# Side-chain preferences of a nanobody against a Knr4/Smi1-like protein

A tryptophan on a β-strand, with both acidic and basic residues nearby, marked the site on the target, a Knr4/Smi1-like domain-containing protein from Bacteroidota. All structures and outcomes below were computed, not measured, and may not reflect real binding.

Target sequence: MKDNIIEAFFSAFFNARKLTSVYTKDTPKEMMASPVDEEGWFIWKPLNGTFSAEDYRKVEEKFNVVFPQSFINFHKRYFFLDCDCRLLRLPYSNPNQPLQEITDPLEDADYLASLGLYPFAWEGNDNGHLVFDGREDKENNEFPIRLFDYSWDELDGLSAIIFSSFSKLLECLTHYMKEVKTRQDFDVVPDFLEIDPEGAGKYGREYWLGWAGMMKGNYEYFKDNPWPF

Starting nanobody: EVQLVESGGGLVQPGRSLTLSCAASGFSRRPPYMGWYRQAPGKQRELVAAIYDREKGYADSVKGRFTISRDNAKNSIYLQMNSLRPEDTALYYCARGKLGYFGYEGDYWGQGTQVTVSS

Predicted structure:
């Protein structure tokens, strides 16, 4: 099931801004499109992905988790580095660290997998991980997505559903990256409620309008207290 | 666990320069928001300079005199302070920030390093 949602996301991502990453010992040379600058940054380029479905199945078995088919298809498509969409960060795909970004959230919160909650991404304001809610039976494992906020005890940190599926997460982020070129972010984020009516719209309203409210408050603050950000 | 350690403070004469350093450790990922704050006696802590990803920002009181920079290889941020004035006297903190309603807000702090500008 190769759909245009995945290609639309990567097209928007690769064109949203300059593709930069911090150089490390694991930086894939074949993805470097510039030298490393004085601050340790380089420009990267995507490559076609070469991981197999079996590579993801091995991770699923090791951590006793189940990934949505849409997530596997997404992550398999390209090698890509820093995928920070401001609202959340998606695990990048580095040929020199096979699936390390997929396993890192699972290692960070390994007890969640036993509860049917599968961490896969990072919340953009460092409040925790996004998790697939595998407690729900879904075709092709297309589980809804919640935030798990580590600042709370036990499952009290689990948010309402914020996306109905990973495909809807991609649609919302694609829309976000395109629209913020000409619109304020606090005006764009509420569009998620209509793009994903069964997740963001039905259950995630407080969460996404909270993000929009914070973004707007921040914007208003800097009008009176300007910073060259 | 998570640590931010400032250094480089001291007593200097007006017009001189200092470089403050902040070594970060224990973070699972490089934080996008890092900032230098200062607190003078009897005053509220104020943001002096910030770095967000590669973007840099400065308070009006220090623009043109202070420069924030980051060395990702050393996991450190710096504050170059030139043309120091007595009103720059304060305890300087390095902090990681989160986005908030009022700019970004520090949520992990170092112990601070004292800068005293006096004749």
């Amino acid at each position: 099931m190769k759909d245009n949602i995945i290609e639309a996301f990567f097209s928007a991502f690769f064109n949203a801004r300059k593709l930069t990453s911090v150089y490390t010992k694991d930086t894939p040379k074949e993805m470097m499109a510039s030298p490393v600058d004085e601050e340790g940054w380089f420009i990267w380029k995507p490559l076609n992905g070469t991981f197999s479905a079996e590579d993801y199945r091995k991770v699923e078995e090791k951590f006793n988790v189940v990934f949505p088919q849409s997530f596997i298809n997404f992550h398999k498509r390209y090698f890509f580095l820093d995928c920070d969409c401001r609202l959340l960060r998606l695990p990048y795909s580095n040929p020199n660290q096979p699936l390390q970004e997929i396993t890192d959230p699972l290692e960070d919160a390994d007890y969640l997998a036993s509860l049917g909650l599968y961490p896969f991404a990072w919340e953009g304001n460092d409040n925790g991980h996004l998790v697939f809610d595998g407690r729900e039976d879904k075709e092709n494992n297309e589980f809804p997505i919640r935030l798990f906020d580590y600042s709370w005890d036990e499952l009290d940190g689990l948010s309402a559903i914020i996306f109905s599926s990973f495909s809807k997460l991609l649609e919302c982020l694609t829309h976000y990256m395109k629209e913020v070129k000409t619109r304020q972010d606090f005006d764009v984020v509420p569009d998620f409620l209509e793009i994903d009516p069964e997740g963001a719209g039905k259950y995630g309203r407080e969460y996404w309008l909270g993000w929009a409210g914070m973004m707007k408050g921040n914007y208003e603050y800097f009008k009176d207290n300007p910073w060259p950000f | 666990e998570v640590q931010l350690v400032e250094s480089g403070g001291g007593l200097v004469q007006p017009g001189r320069s200092l470089t403050l350093s902040c070594a970060a450790s224990g973070f699972s990922r490089r934080p996008p928001y890092m900032g230098w704050y200062r607190q003078a006696p009897g005053k509220q802590r104020e943001l002096v300079a910030a770095i967000y990803d590669r973007e840099k920002g400065y308070a009006d009181s220090v623009k043109g005199r202070f420069t924030i920079s980051r060395d990702n290889a050393k996991n450190s941020i710096y504050l170059q302070m030139n043309s120091l004035r007595p009103e720059d006297t304060a305890l300087y903190y390095c902090a990681r920030g989160k986005l908030g309603y009022f700019g970004y807000e520090g949520d992990y702090w170092g112990q601070g390093t004292q800068v005293t500008v006096s004749s």

Numbering is sequential along each chain and follows no antibody scheme. All substitutions were in the binder. Initially, its CDR1 and CDR2 met that tryptophan, target W41, while CDR3 lay against the target's N125–N127 loop and the helix bearing M214, N218 and Y221.

## CDR3 along the target helix and loop

The binder bearing L99K and Y101I in CDR3 was predicted to engage the target far less tightly than the parent sequence, meaning the best design so far. Binder L99 had rested on target M214 and N218, and binder Y101 on target G213 and M214. The variant could not be placed reliably. A charge on this largely nonpolar surface, or the loss of the aromatic ring, may have been responsible.

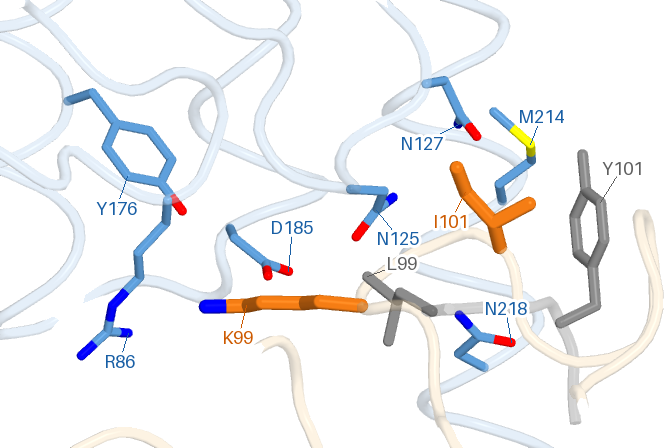
L99K and Y101I near target N125, M214 and N218, with old side chains gray, new ones orange and target residues blue. In every panel, a dashed line is a polar contact in that particular model; some don't hold up in repeat predictions, and the text doesn't count them.

For Y52E in CDR2 with G103Y in CDR3, the result was a loss of predicted binding. Binder E52 formed a salt bridge with target R86, which the tyrosine had only grazed. Binder Y103 lay against target Y221 and F222 but lacked the glycine's backbone hydrogen bond to target N218. The pose shifted, suggesting that the new contacts came at the expense of the original fit.

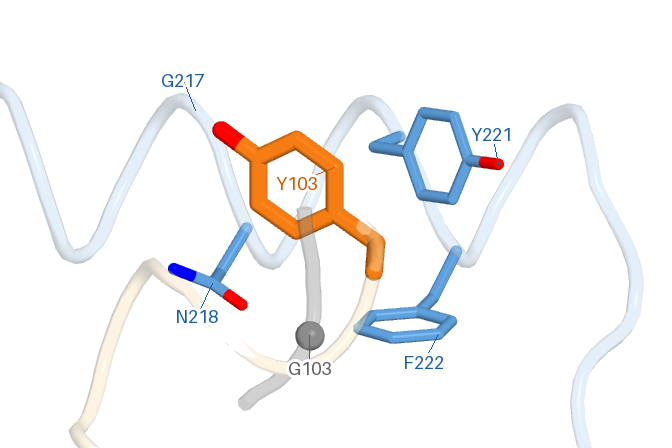
G103Y beside target G217, N218, Y221 and F222.

With R96H and K98Q in CDR3, expected affinity fell sharply. Binder R96 had paired with target D126, while binder K98 had touched target N125 and hydrogen-bonded to N127. No dependable binding mode emerged, plausibly because this acidic, polar loop suited long cationic side chains.

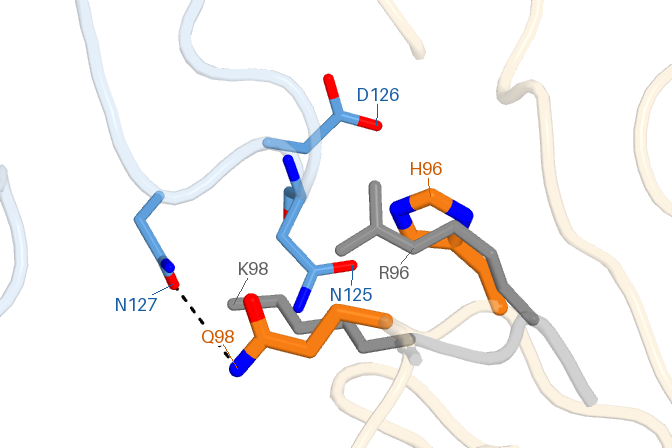
R96H and K98Q beside target N125, D126 and N127.

## CDR1 and CDR2 around target W41, with CDR3 partners

The variant combining D53E in CDR2 with F102P in CDR3 gave a predicted affinity loss. Binder E53 kept the salt bridge to target R17 and reached W41, while binder residue 102 moved from target Y221 to W227. The pose shifted, and CDR3 lost hydrogen bonds to target N127 and N218, possibly because proline constrained the loop.

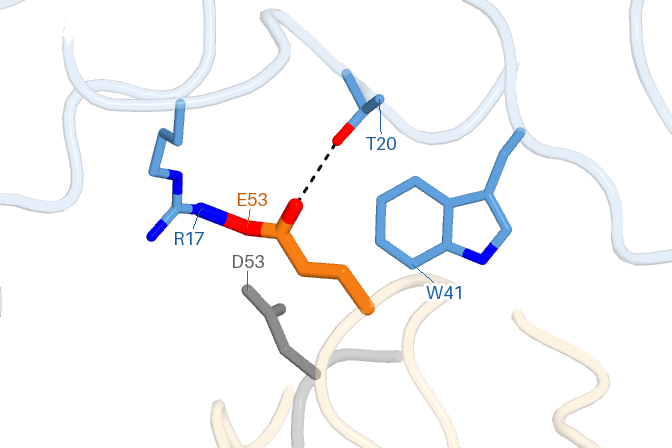
D53E beside target R17, T20 and W41.

The binder bearing S28T in CDR1 together with D53E was modelled to bind about as tightly as the parent sequence. Binder T28 only brushed target D108, where serine had made no persistent contact. Binder E53 retained target R17 but approached the like-charged D84, which may have offset small packing gains elsewhere. The starting sequence remained the parent.

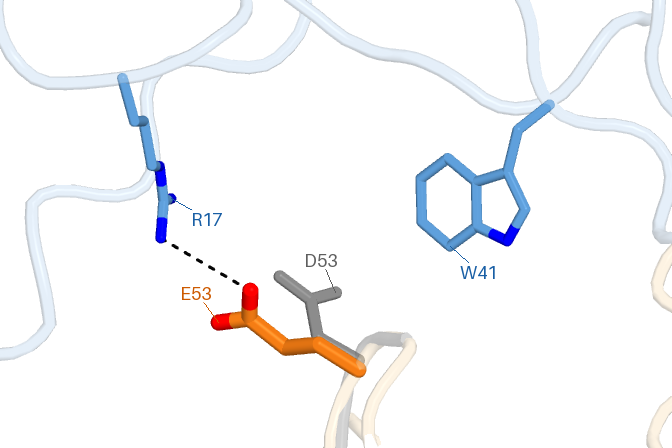
D53E beside target R17 and W41.

Pairing P31N in CDR1 with D53E produced a gain in predicted binding. Binder N31 settled against target W41, whereas proline had lacked a stable contact. Binder E53 lost its bridge to target R17 and lay near D84, but binder R29 gained salt bridges to target D84 and D126, and binder R30 one to target D82. Removing proline may have freed CDR1 to reach these acids, although P31N was not tested alone. Both substitutions were carried forward.

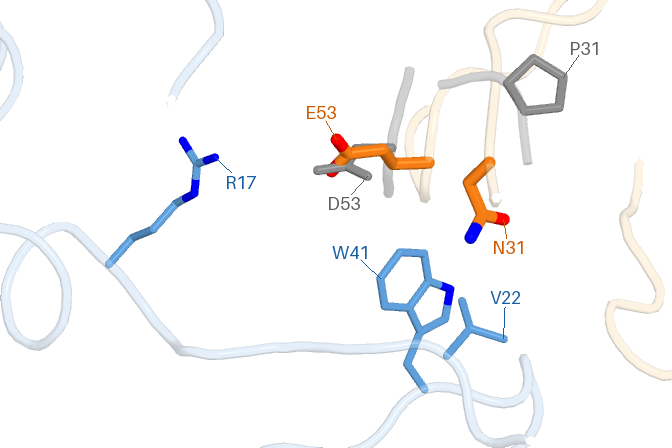
P31N and D53E beside target R17, V22 and W41.

With R54Y in CDR2 and G103D in CDR3, expected affinity stayed about level. Binder residue 54 still touched target W41, but traded salt bridges with target D37 and E39 for packing against K18 and L19 and a hydrogen bond to the K18 backbone. Binder D103 lost the glycine's bond to target N218. Gains and losses may have cancelled, and neither substitution was kept.

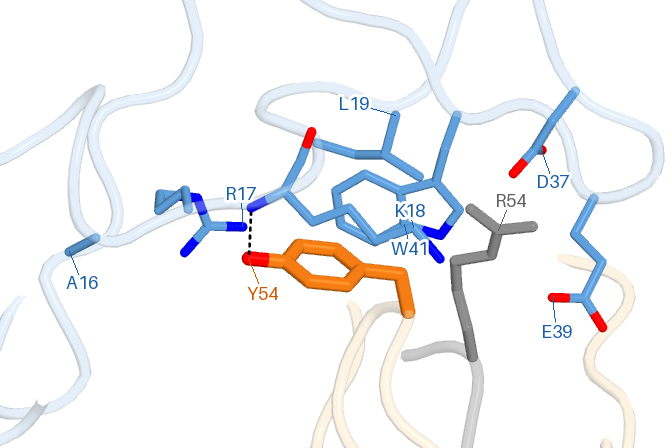
R54Y among target K18, L19, D37, E39 and W41.

The CDR3 variant with L99V and G103E showed a large predicted affinity loss. Binder L99 had hydrogen-bonded through its backbone to target N125 and leaned on target N218, to which binder G103 also bonded. The variant had no reliable pose. The shorter, β-branched valine may have fitted poorly, but its effect could not be separated from that of the added charge.

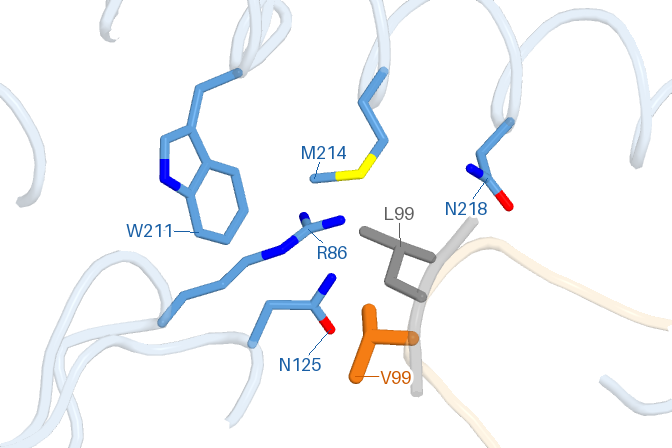
L99V, overlaid on the parent's pose, near target N125, W211, M214 and N218.

The binder bearing R54W and F102M was predicted to engage the target more tightly than the parent sequence. Binder W54 gave up the arginine's salt bridges and spread across target R17, K18, L19 and W41. A broad indole probably suited this patch, since even arginine and lysine offer nonpolar stems. Binder M102 met target Y221 as phenylalanine had, and binder A59 gained contact with target W227. This variant became the parent sequence.

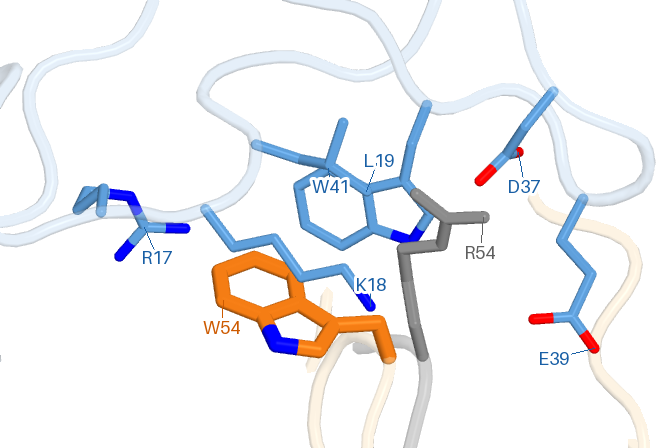
R54W among target R17, K18, L19 and W41.

## CDR2 at the target's C-terminal loop

For Y58W with A59W in CDR2, computed binding was on a par with the parent sequence, which was retained. Binder residue 58 only skimmed target W227 with either side chain. Binder W59 kept the alanine's contact with target W227 and added N225, so extra bulk here brought contact without evident benefit.

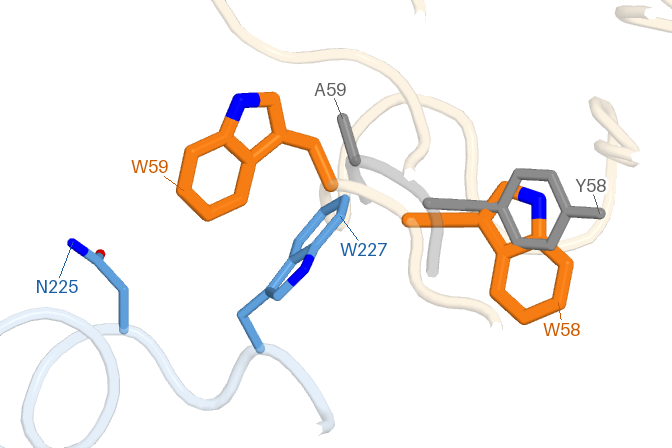
Y58W and A59W beside target N225 and W227.

## The target W41 patch and the flanks of CDR3

When N31P and W54R restored two starting residues, expected affinity decreased. Binder P31 left target W41 and barely reached D126. Binder R54 kept target W41 and paired with D37, but no longer covered R17, K18 and L19. The salt bridge apparently did not repay the packing lost at the two positions, and the parent sequence stood.

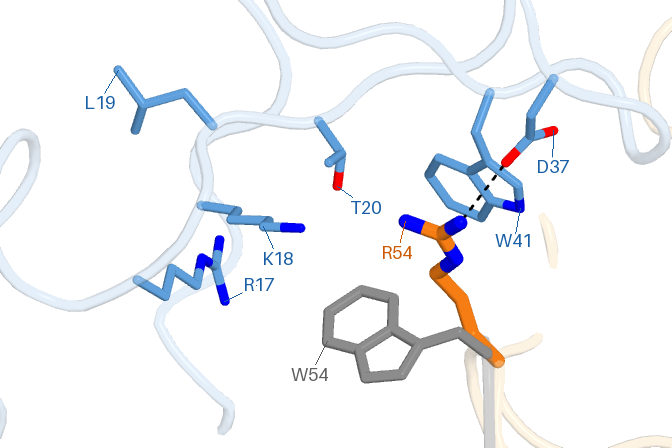
W54R among target R17, K18, L19, D37 and W41.

The variant with G97L and G106P in CDR3 gave a predicted affinity gain. Neither position made a lasting target contact before or after, so direct contacts did not explain the result. Replacing flexible glycines may have steadied the loop in its bound shape. Elsewhere, binder S28 gained a hydrogen bond to target R89. Both substitutions entered the parent sequence.

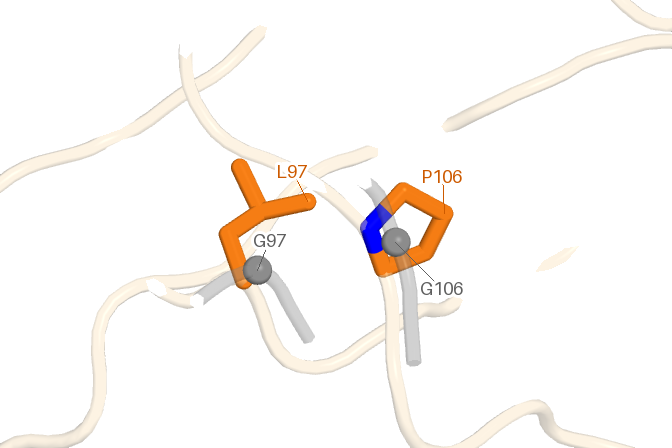
G97L and G106P, with no target residue close enough to be drawn.

The binder bearing E53D and W54R in CDR2 was modelled to bind less tightly than this new parent. There, binder E53 had bridged to target R17 and R86 and touched W41, whereas the shorter aspartate held no steady contact. Binder R54 regained target D37 and E39 but relinquished R17, K18 and L19. Lost reach and lost packing could both have contributed.

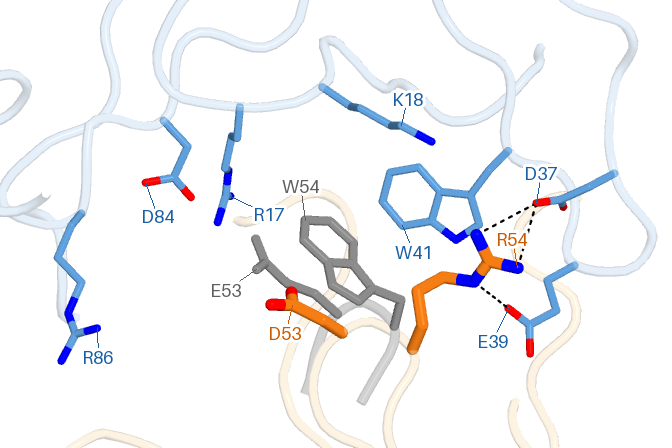
E53D and W54R among target R17, K18, D37, E39, W41 and R86.

## CDR1 and CDR2 near target R89, W41 and R86

Combining S28G in CDR1 with A59V in CDR2 resulted in weaker predicted binding. Binder G28 lost the serine's hydrogen bond to target R89, and binder V59 lost the alanine's contact with target W227. Backbone bonds from binder G100 and Y101 to target N218 also disappeared, suggesting that the disturbance spread to CDR3.

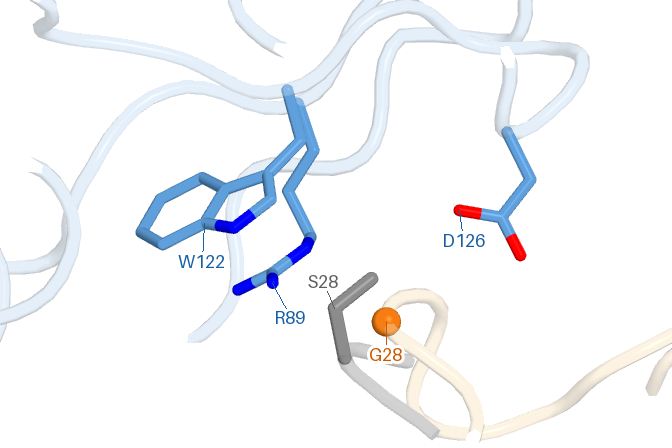
S28G near target R89, W122 and D126.

With N31P and W54R applied again, now to the parent containing L97 and P106, expected affinity dropped steeply. Binder P31 lacked the asparagine's contacts with target V22 and W41, and binder R54 again exchanged broad packing for salt bridges. Binder R29 also switched from target D84 to E101. The larger penalty may have reflected a CDR1 arrangement with more to lose.

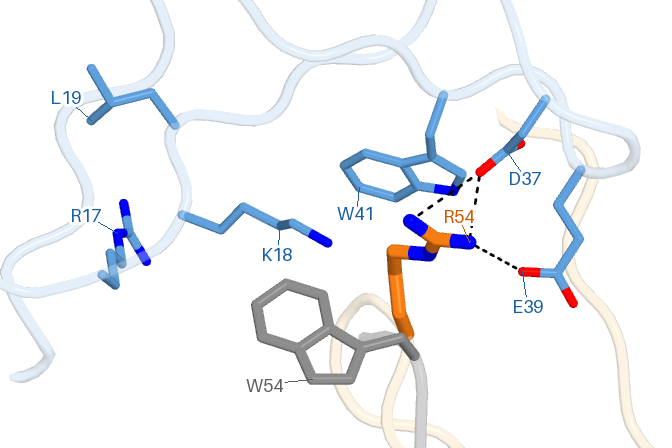
W54R among target R17, K18, L19, D37, E39 and W41.

The CDR2 variant with Y52W and Y58M showed a predicted affinity loss. Binder W52 still lay against target F229 but lacked the tyrosine's hydrogen bond to target R86. Binder residue 58 remained marginal at target W227. The missing bond offered a plausible explanation, although neither substitution was tested alone.

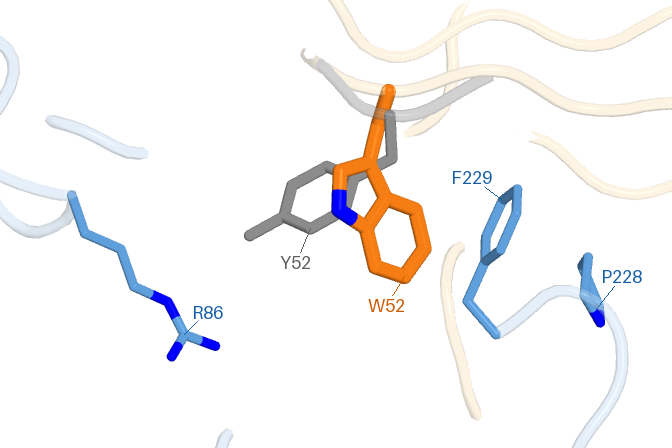
Y52W beside target R86, P228 and F229.

## The whole interface

The best design carried P31N, D53E, R54W, G97L, F102M and G106P. It was predicted to bind far better than the starting nanobody, with a confidently modelled interface.

Final sequence: EVQLVESGGGLVQPGRSLTLSCAASGFSRRNPYMGWYRQAPGKQRELVAAIYEWEKGYADSVKGRFTISRDNAKNSIYLQMNSLRPEDTALYYCARLKLGYMGYEPDYWGQGTQVTVSS

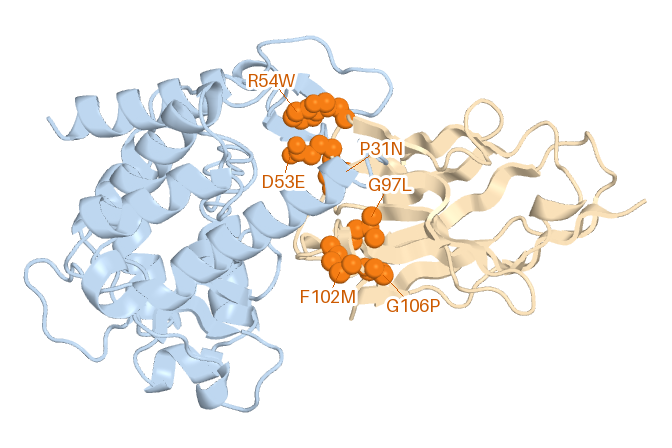
The final complex, with the target pale blue, the binder pale orange and side chains that differ from the start as orange spheres.

Because substitutions came in pairs, preferences at single positions remained inferences. Around target W41, the predictions favored asparagine at binder position 31, the reach of glutamate at 53 and tryptophan at 54. In the best design, binder R29 and R30 met target D84, D126 and D82, while the hydroxyl-bearing binder S28 and Y52 hydrogen-bonded to target R89 and R86.

In CDR3, the predictions favored cationic R96 and K98 against the target's N125–N127 loop, and binder L99, Y101 and a hydrophobic residue at 102 along the target helix. They also favored backbone hydrogen bonds to target N218, with leucine and proline at the noncontacting binder positions 97 and 106. They weighed against lysine or valine at binder position 99, proline at 31 or 102, tryptophan at 52, a return to arginine at 54 and removal of the positive charges at 96 and 98. No variant that enlarged binder residue 58, 59 or 103 improved predicted binding.